# Nanobody variants against an ester cyclase

Target, an ester cyclase from Actinomycetota: MLRGYLACGDAGTLDDLGTWLHDDVVVHPSGGGPPYSGVPEAALTWAEAHEGLGSLRHEVHDVVAQRLPDGDDRVVARVRVSGTHDGAFLGLDPTGRPLAVDQGLFARVSQGRITELWEITDTGQALQQLGVVGVDQPLTPGPRPAGQPEPSEPVESPAATPTEPPDL

Starting nanobody, numbered sequentially along the chain: QVQLQESGGGSVQAGGSLRLSCVASGSESSSWSEDWYRQAPGKQRELVAGIARKGGTVYGDFVKGRFTISRDNAKNTVYLQMDSLKPEDTAVYYCAARDGFFGGFPPSYWGHGTQVTVSS

Computed backbone of the complex, before any changes:
Amino acid sequence: MLRGYLACGDAGTLDDLGTWLHDDVVVHPSGGGPPYSGVPEAALTWAEAHEGLGSLRHEVHDVVAQRLPDGDDRVVARVRVSGTHDGAFLGLDPTGRPLAVDQGLFARVSQGRITELWEITDTGQALQQLGVVGVDQPLTPGPRPAGQPEPSEPVESPAATPTEPPDL
Amino acid sequence: QVQLQESGGGSVQAGGSLRLSCVASGSESSSWSEDWYRQAPGKQRELVAGIARKGGTVYGDFVKGRFTISRDNAKNTVYLQMDSLKPEDTAVYYCAARDGFFGGFPPSYWGHGTQVTVSS
């Protein structure tokens, strides 16, 4: 289920997402933005992810499934998401750098289609790999008196979120 | 701040065509996506078509190949070509812009809307 959905999105066969997603699917995107619903909305976010990341791929490593009391399934996956930053992504012009980050996906499945999907992506890892935020960025020691320059930390969540899922 | 202005709406007989235009102005980020939505009286607003910055396109299921979204980056304009129009396509059509990084739904910026009316 999640493997098929991710394979569909990675292949860019976005007209086929309705095979894997319920028409009224609700997606909870990475980065904590509000949920959205609908297959066209999910497809658009996949399109945007492909525009930012060349060779976008989702490798599924662990899958746990549980049958719920109402007959639906909860499917959870640990996923490795990879690509090359060769288009605008995370508000950055392309860096050409490779990206490989961890993602957790939590799906509710009814009659073979995803009805709800939660995406948790390690966006800090992405920003570090792209050179935006890193462990080597100096942290300002305690507050300074008024008049100090503001820190220049570019902090952005990935729109990996695409917000969309790259799911799984 | 982004401002969006729709044009091209109007009345047409069933089976006819209209072309909507959306001109964007103001501050835009490289991550903004531009979409067309519609809202019929008493219904919720629904996505008609969206276009990603490099031209990837997506359509609502009800479109069934009748509409085509396109962009002219030099004019900062997004178009919606609507063919084979049906009375159920009667709605106010909105251009919208969103930041795709976090889904960005609902869009942050909306045009004023343009009325499309399709007579039987």
């Amino acid at each position: 289920m999640l493997r098929g959905y991710l394979a569909c999105g990675d292949a860019g066969t976005l007209d086929d997402l309705g095979t894997w997603l319920h028409d009224d699917v609700v997606v909870h995107p990475s980065g904590g933005g509000p949920p959205y619903s609908g297959v066209p909305e999910a497809a658009l976010t996949w399109a945007e992810a492909h525009e930012g990341l060349g060779s976008l791929r989702h490798e599924v490593h662990d899958v746990v499934a549980q049958r719920l009391p109402d007959g639906d399934d909860r499917v959870v996956a640990r996923v490795r998401v990879s690509g090359t930053h060769d288009g605008a992504f995370l508000g950055l012009d392309p860096t050409g750098r490779p990206l490989a980050v961890d993602q957790g996906l939590f799906a509710r499945v009814s009659q073979g289609r995803i009805t709800e999907l939660w995406e948790i992506t390690d966006t800090g890892q992405a920003l570090q790999q792209l050179g935006v935020v890193g462990v080597d960025q100096p942290l300002t020691p305690g507050p300074r008196p008024a008049g100090q320059p503001e820190p220049s930390e570019p902090v952005e969540s990935p729109a990996a979120t695409p917000t969309e899922p790259p799911d799984l | 701040q982004v401002q969006l202005q729709e044009s091209g709406g109007g009345s047409v007989q069933a089976g006819g065509s209209l072309r909507l235009s959306c001109v964007a102005s103001g501050s835009e980020s490289s991550s903004w996506s531009e979409d067309w939505y519609r809202q019929a009286p008493g219904k919720q607003r629904e996505l008609v078509a969206g276009i990603a910055r490099k031209g990837g396109t997506v359509y609502g299921d009800f479109v069934k190949g009748r509409f085509t979204i396109s962009r002219d980056n030099a004019k900062n304009t997004v178009y919606l070509q609507m063919d084979s129009l049906k009375p159920e396509d009667t709605a106010v059509y909105y251009c919208a812009a969103r930041d795709g990084f976090f889904g960005g739904f609902p869009p942050s910026y909306w045009g004023h809307g343009t009325q499309v009316t399709v007579s039987s």

Nothing here is measured; every structure and outcome is a computed prediction.

## Variant 1

With the swaps Tyr59→Arg and Phe105→Asn, is the starting binder expected to keep, gain or lose binding?

Result: It is likely to lose a great deal, and no reliable complex emerges. The binder's Tyr59, in CDR2, only grazes target Pro40, whereas Phe105, in CDR3, rests against target Tyr36, Glu41 and Thr45. Replacing that ring with a small polar amide seems the likelier cause. The starting design remains the incumbent, the best so far.

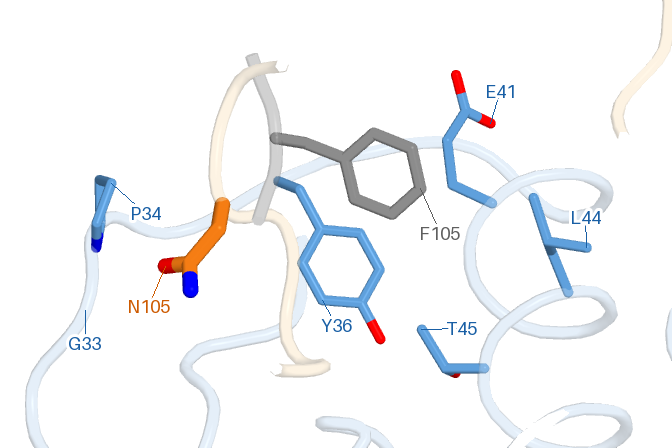
Phe105→Asn laid onto the earlier pose near target Tyr36, Glu41 and Thr45, with the old side chain gray, the new one orange and target residues blue. In every panel, a dashed line is a polar contact in that particular model; the text goes by what most predictions agree on, which may be fewer bonds.

## Variant 2

True or false: relative to the incumbent, Gly55→Asp with Arg98→Glu is predicted to favor binding.

Result: False; the pair strongly disfavors predicted binding and is dropped. In the incumbent, Arg98 of CDR3 touches target Leu44 and forms a salt bridge with target Glu48, while the Gly55 backbone in CDR2 hydrogen-bonds to target Glu51. Both swaps put acids near acids, so repulsion is plausible, though there is no dependable pose to confirm it.

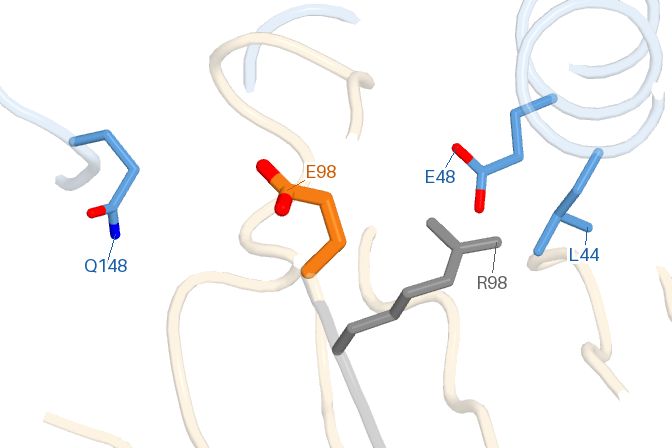
Arg98→Glu beside target Leu44 and Glu48.

## Variant 3

Does a variant with Gly100→His and Phe105→Arg lose or gain predicted affinity?

Result: Neither; predicted affinity is about level, and the incumbent stays. The binder shifts, and its Arg105 keeps none of the ring's contacts. However, where Gly100 of CDR3 merely brushes target Glu48, His100 lies against target Glu48 and Phe89 and hydrogen-bonds to the backbone of target Ala88 and Leu90. These gains may offset the lost ring.

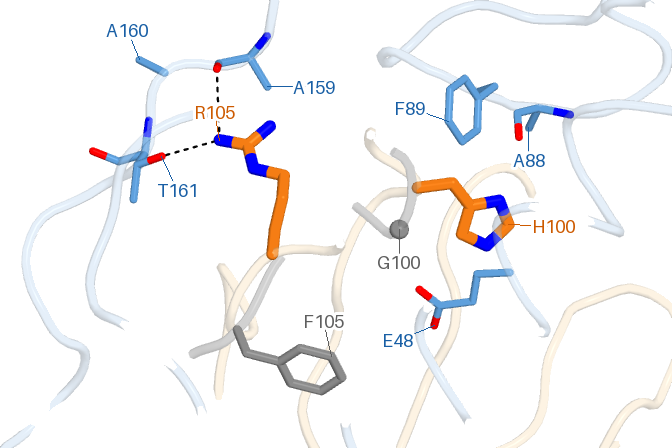
Phe105→Arg and Gly100→His with target Glu48, Ala88 and Phe89, the old binder laid onto the new pose.

## Variant 4

Are Phe101→Tyr and Phe105→Ala expected to increase the binder's affinity?

Result: No; a large decrease is expected, with no convincing pose, and neither swap is kept. Phe101 of CDR3 nestles against target Phe89, Leu90 and Gly91, where an added hydroxyl might fit poorly. Alanine at 105 removes the ring that covers target Tyr36, Glu41 and Thr45. The two effects cannot be separated.

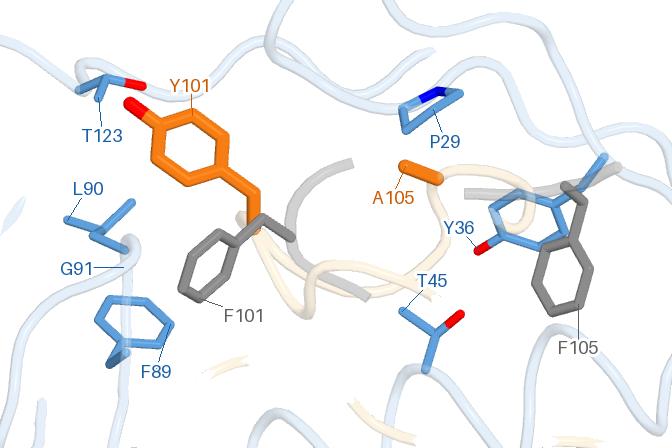
Phe101→Tyr and Phe105→Ala with target Tyr36, Thr45, Phe89 and Leu90.

## Variant 5

Suppose Ala52→Lys and Phe102→Gln were present. Would the nanobody be a poorer predicted binder?

Result: Yes, a far poorer one, without a credible modelled complex, so the incumbent stands. Binder Ala52, in CDR2, sits against target Glu48 and Glu51, and Phe102, in CDR3, against target Ser30 and Gly31. Lysine complements those acids in charge but may be hard to bury against their helix. Glutamine gives up an aromatic surface, so either swap could be responsible.

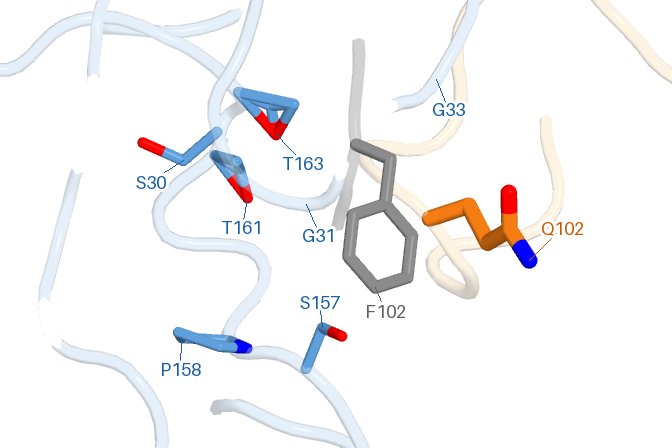
Phe102→Gln laid onto the earlier pose near target Ser30 and Gly31.

## Variant 6

Is predicted binding impaired by Ile51→Leu and Gly55→Leu?

Result: No, it is roughly preserved, though the incumbent stays. In CDR2, Leu51 loses isoleucine's faint touch on target Leu44, while Leu55 reaches target Leu14, Ala47 and His50. The pose moves, and the binder's backbone at 55 and 56 stops hydrogen-bonding to target Glu51. New packing appears to balance lost polar contacts.

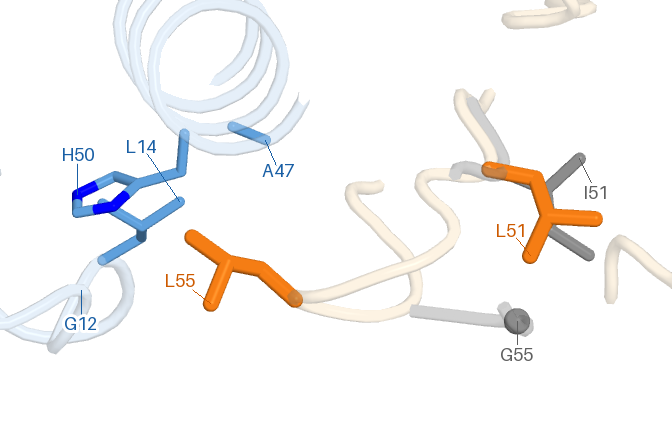
Gly55→Leu and Ile51→Leu with target Leu14, Ala47 and His50, the old binder laid onto the new pose.

## Variant 7

With Ser30→Arg and Val58→Leu, is the binder expected to keep, gain or lose binding?

Result: It is likely to lose heavily, and both swaps are discarded. Binder Ser30, in CDR1, has no lasting contact, but Val58, in CDR2, fits against target Pro40, Ala43 and Leu44. The longer leucine may crowd this helical surface, although no trustworthy pose shows it.

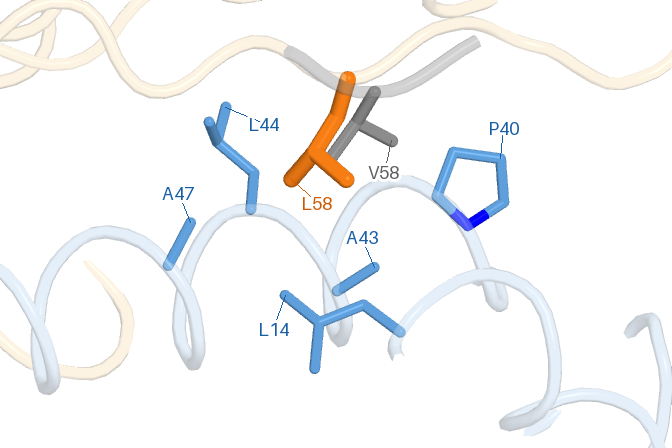
Val58→Leu beside target Pro40, Ala43 and Leu44.

## Variant 8

True or false: Asp35→Asn with Gly103→Ala is predicted to favor binding.

Result: False; predicted binding weakens, and the pair is dropped. Binder position 35, in CDR1, skims target Leu44 either way. Gly103 of CDR3 grazes target Tyr36 and Thr45, whereas Ala103 meets target Phe89 in a shifted pose. Binder Gly55 and Gly56 lose their backbone hydrogen bonds to target Glu51, which may outweigh the new packing.

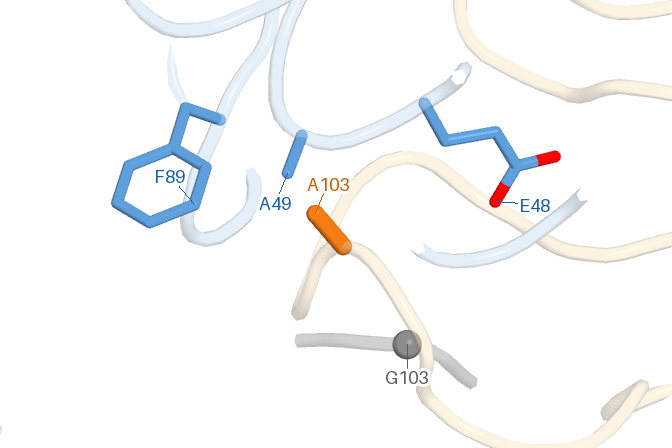
Gly103→Ala near target Glu48, Ala49 and Phe89, the old binder laid onto the new pose.

## Variant 9

Does a variant with Lys54→Tyr and Val58→Leu lose or gain predicted affinity?

Result: It loses much of its predicted affinity and has no reliable pose, so the incumbent remains. Lys54 of CDR2 leans on target Glu51 and hydrogen-bonds to it, and a rigid ring may not reproduce that fit. Both variants carrying Leu58 fare badly, which casts suspicion on it without isolating it.

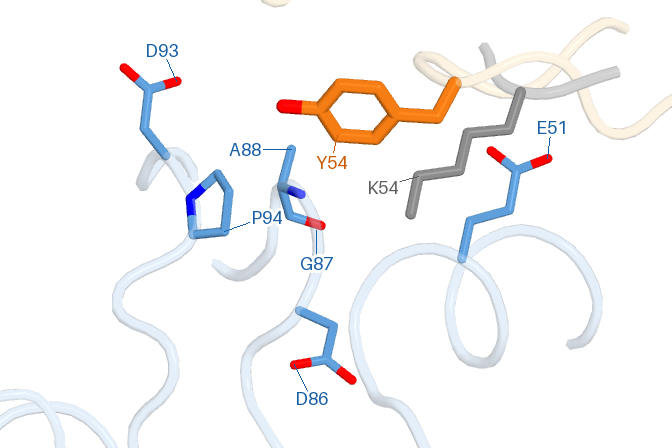
Lys54→Tyr near target Glu51, Asp86 and Ala88.

## Variant 10

Are Ser31→Phe and Ala52→Leu expected to increase affinity?

Result: Yes, a large increase is expected, and this variant becomes the incumbent. Binder Leu52 keeps alanine's contacts with target Glu48 and Glu51 and adds target Leu44 and Ala47, probably filling nonpolar space along the helix. As the binder resettles, its Trp32 meets target Glu48 and its Ser33 loses a hydrogen bond there. Position 31, in CDR1, makes no steady contact before or after, though it could act indirectly.

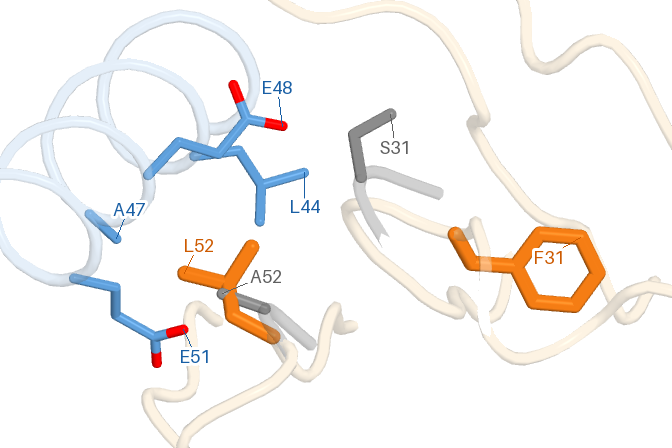
Ala52→Leu and Ser31→Phe with target Leu44, Ala47, Glu48 and Glu51.

## Variant 11

Suppose Ser33→Thr and Phe102→Pro were added. Would the new incumbent become a poorer predicted binder?

Result: Yes, a poorer one, so neither is kept. Thr33 of CDR1 packs against target Leu44 and Glu48, where serine only brushes Leu44. But binder Phe102 now rests on target Phe89, which proline scarcely reaches, and binder Trp32 leaves target Glu48. Losing the ring while constraining the loop may explain the decline.

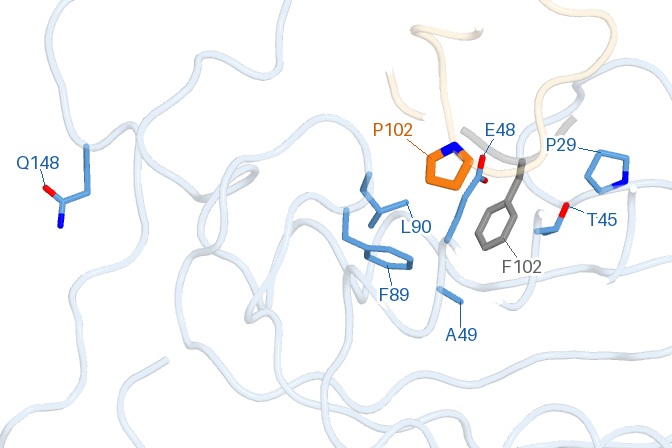
Phe102→Pro near target Glu48, Phe89 and Leu90.

## Variant 12

Is predicted binding impaired by Leu52→Gly and Phe102→Arg?

Result: Yes, severely, and the incumbent holds. Binder Gly52 retains only a trace of contact with target Glu51, surrendering leucine's fit along the helix. The pose changes, and binder Arg102 finds no partner in place of target Phe89. Removing two hydrophobic anchors together is the probable cause.

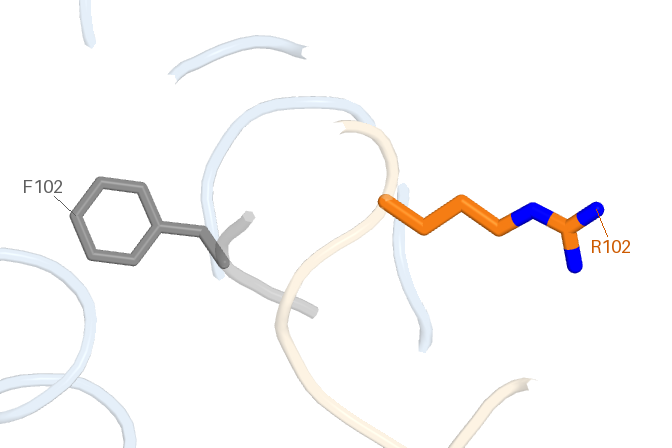
Phe102→Arg, the old binder laid onto the new pose, with no target residue near enough to draw.

## Variant 13

With Gly56→Lys and Phe105→Ile, is the binder expected to keep, gain or lose binding?

Result: It is likely to lose a great deal, and the variant is set aside. Lys56 of CDR2 touches target Ala47 but lacks glycine's backbone hydrogen bond to target Glu51. In the altered pose, binder Ile105 abandons target Tyr36, Glu41 and Leu44, suggesting that hydrophobicity alone cannot replace a flat ring.

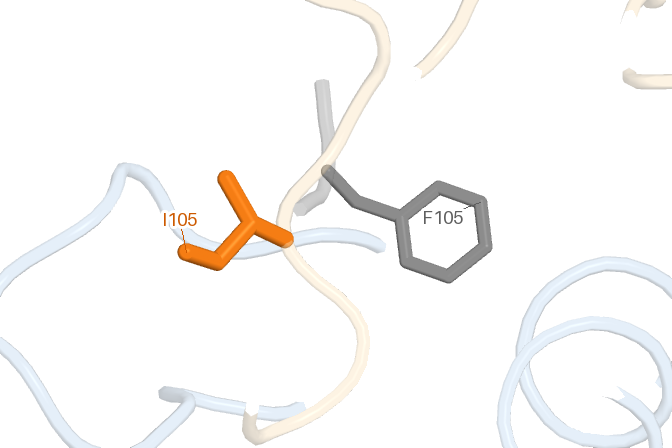
Phe105→Ile, the old binder laid onto the new pose, with no target residue near enough to draw.

## Variant 14

True or false: Gly56→Thr with Phe101→Glu is predicted to favor binding.

Result: True; predicted binding improves, making this the incumbent. Binder Thr56 keeps the backbone hydrogen bond to target Glu51, adds another through its hydroxyl and packs against target Ala47 and Glu51. Binder Glu101 still lies on target Phe89 and Leu90 and now hydrogen-bonds to the backbone of target Leu90 and Gly91. Binder Phe102 also gains contacts with target Glu48 and Ala49. Together these seem to outweigh placing an acid near target Glu48.

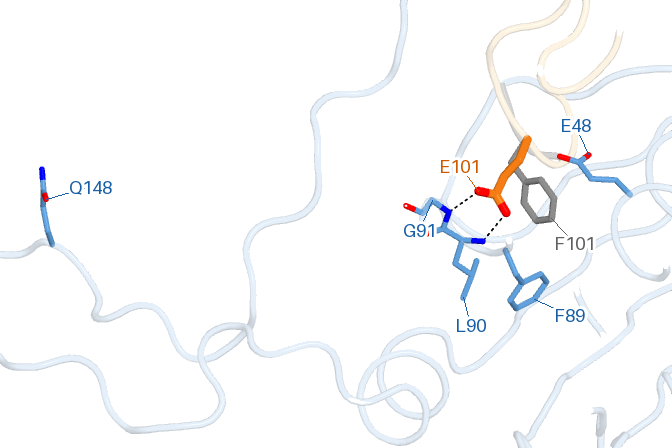
Phe101→Glu with target Glu48, Phe89, Leu90 and Gly91.

## Variant 15

Does a variant with Arg53→Gln and Phe105→Arg lose or gain predicted affinity?

Result: It loses predicted affinity and is dropped. Position 53 of CDR2 keeps its backbone hydrogen bond to target Glu51. Binder Arg105 trades packing on target Tyr36, Glu41 and Leu44 for a salt bridge with target Glu48, and as the pose moves, binder Glu101 lets go of target Leu90. The new charge pairing apparently does not repay those losses.

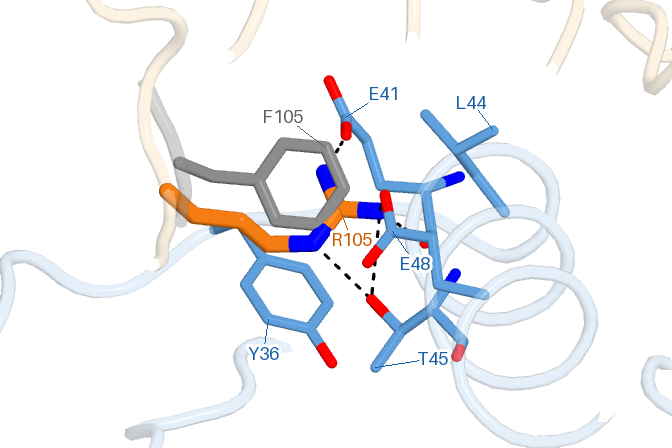
Phe105→Arg near target Tyr36, Glu41, Leu44 and Glu48, the old binder laid onto the new pose.

## Variant 16

Are Ser33→Thr and Phe102→Val expected to increase affinity?

Result: No; a decrease is expected, and the incumbent stays. Binder Thr33 adds only a glancing touch on target Glu48. Binder Val102 still meets target Phe89 but loses phenylalanine's contacts with target Glu48 and Ala49, including a backbone hydrogen bond. Valine is perhaps too short to span both helix and loop.

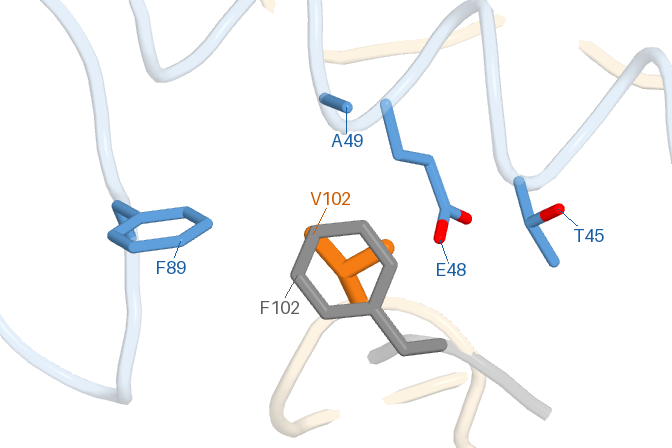
Phe102→Val beside target Glu48, Ala49 and Phe89.

## Variant 17

Suppose Phe102→Leu and Pro107→Thr were present. Would the nanobody be a poorer predicted binder?

Result: Yes, a poorer one, and neither swap is carried forward. The binder shifts, taking its residue 102 from target Glu48, Ala49 and Phe89 to target Leu92 and Val132, and its Glu101 away from target Leu90. Leucine may fit the ring's site poorly. Position 107 of CDR3 stays clear of the target, though losing proline could loosen the loop.

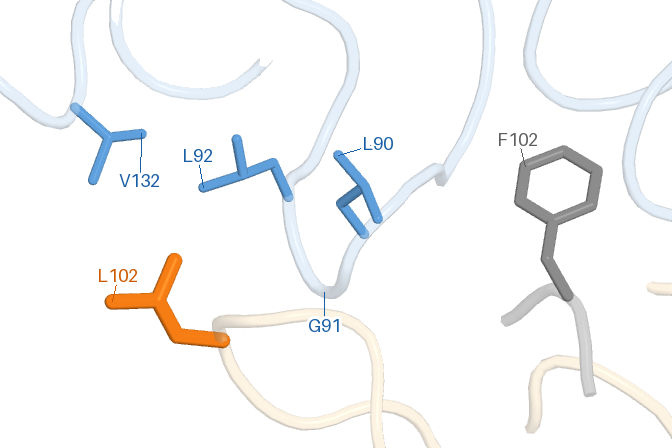
Phe102→Leu near target Leu90, Leu92 and Val132, the old binder laid onto the new pose.

## What this target wants from a binder

The best design is variant 14, carrying Ser31→Phe, Ala52→Leu, Gly56→Thr and Phe101→Glu. Its interface is modelled with confidence, and it is predicted to bind far better than the start.

Final sequence: QVQLQESGGGSVQAGGSLRLSCVASGSESSFWSEDWYRQAPGKQRELVAGILRKGTTVYGDFVKGRFTISRDNAKNTVYLQMDSLKPEDTAVYYCAARDGEFGGFPPSYWGHGTQVTVSS

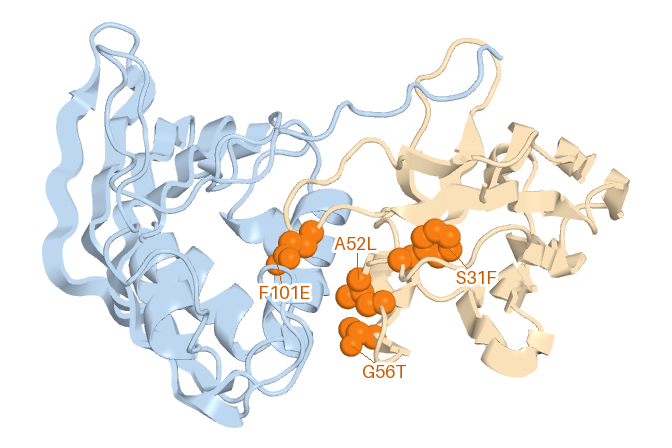
The whole final complex, with the target pale blue, the binder pale orange and side chains that differ from the start as orange spheres.

The predictions favor a binder that grips both the target's helix from Pro40 to Glu51 and its loop around Phe89. Along the helix, they favor nonpolar packing from binder Leu52 and Val58, a salt bridge from binder Arg98 to target Glu48, and CDR2 backbone hydrogen bonds to target Glu51, reinforced by binder Thr56. In CDR3, they favor phenylalanines at 102 and 105, and a side chain at 101 that can accept hydrogen bonds from the target loop's backbone.

They disfavor variants that replace those rings without compensating contacts, put acids at binder positions 55 and 98, enlarge Val58, or place glycine or lysine at 52. Because the swaps all come in pairs, each single-position preference remains an inference.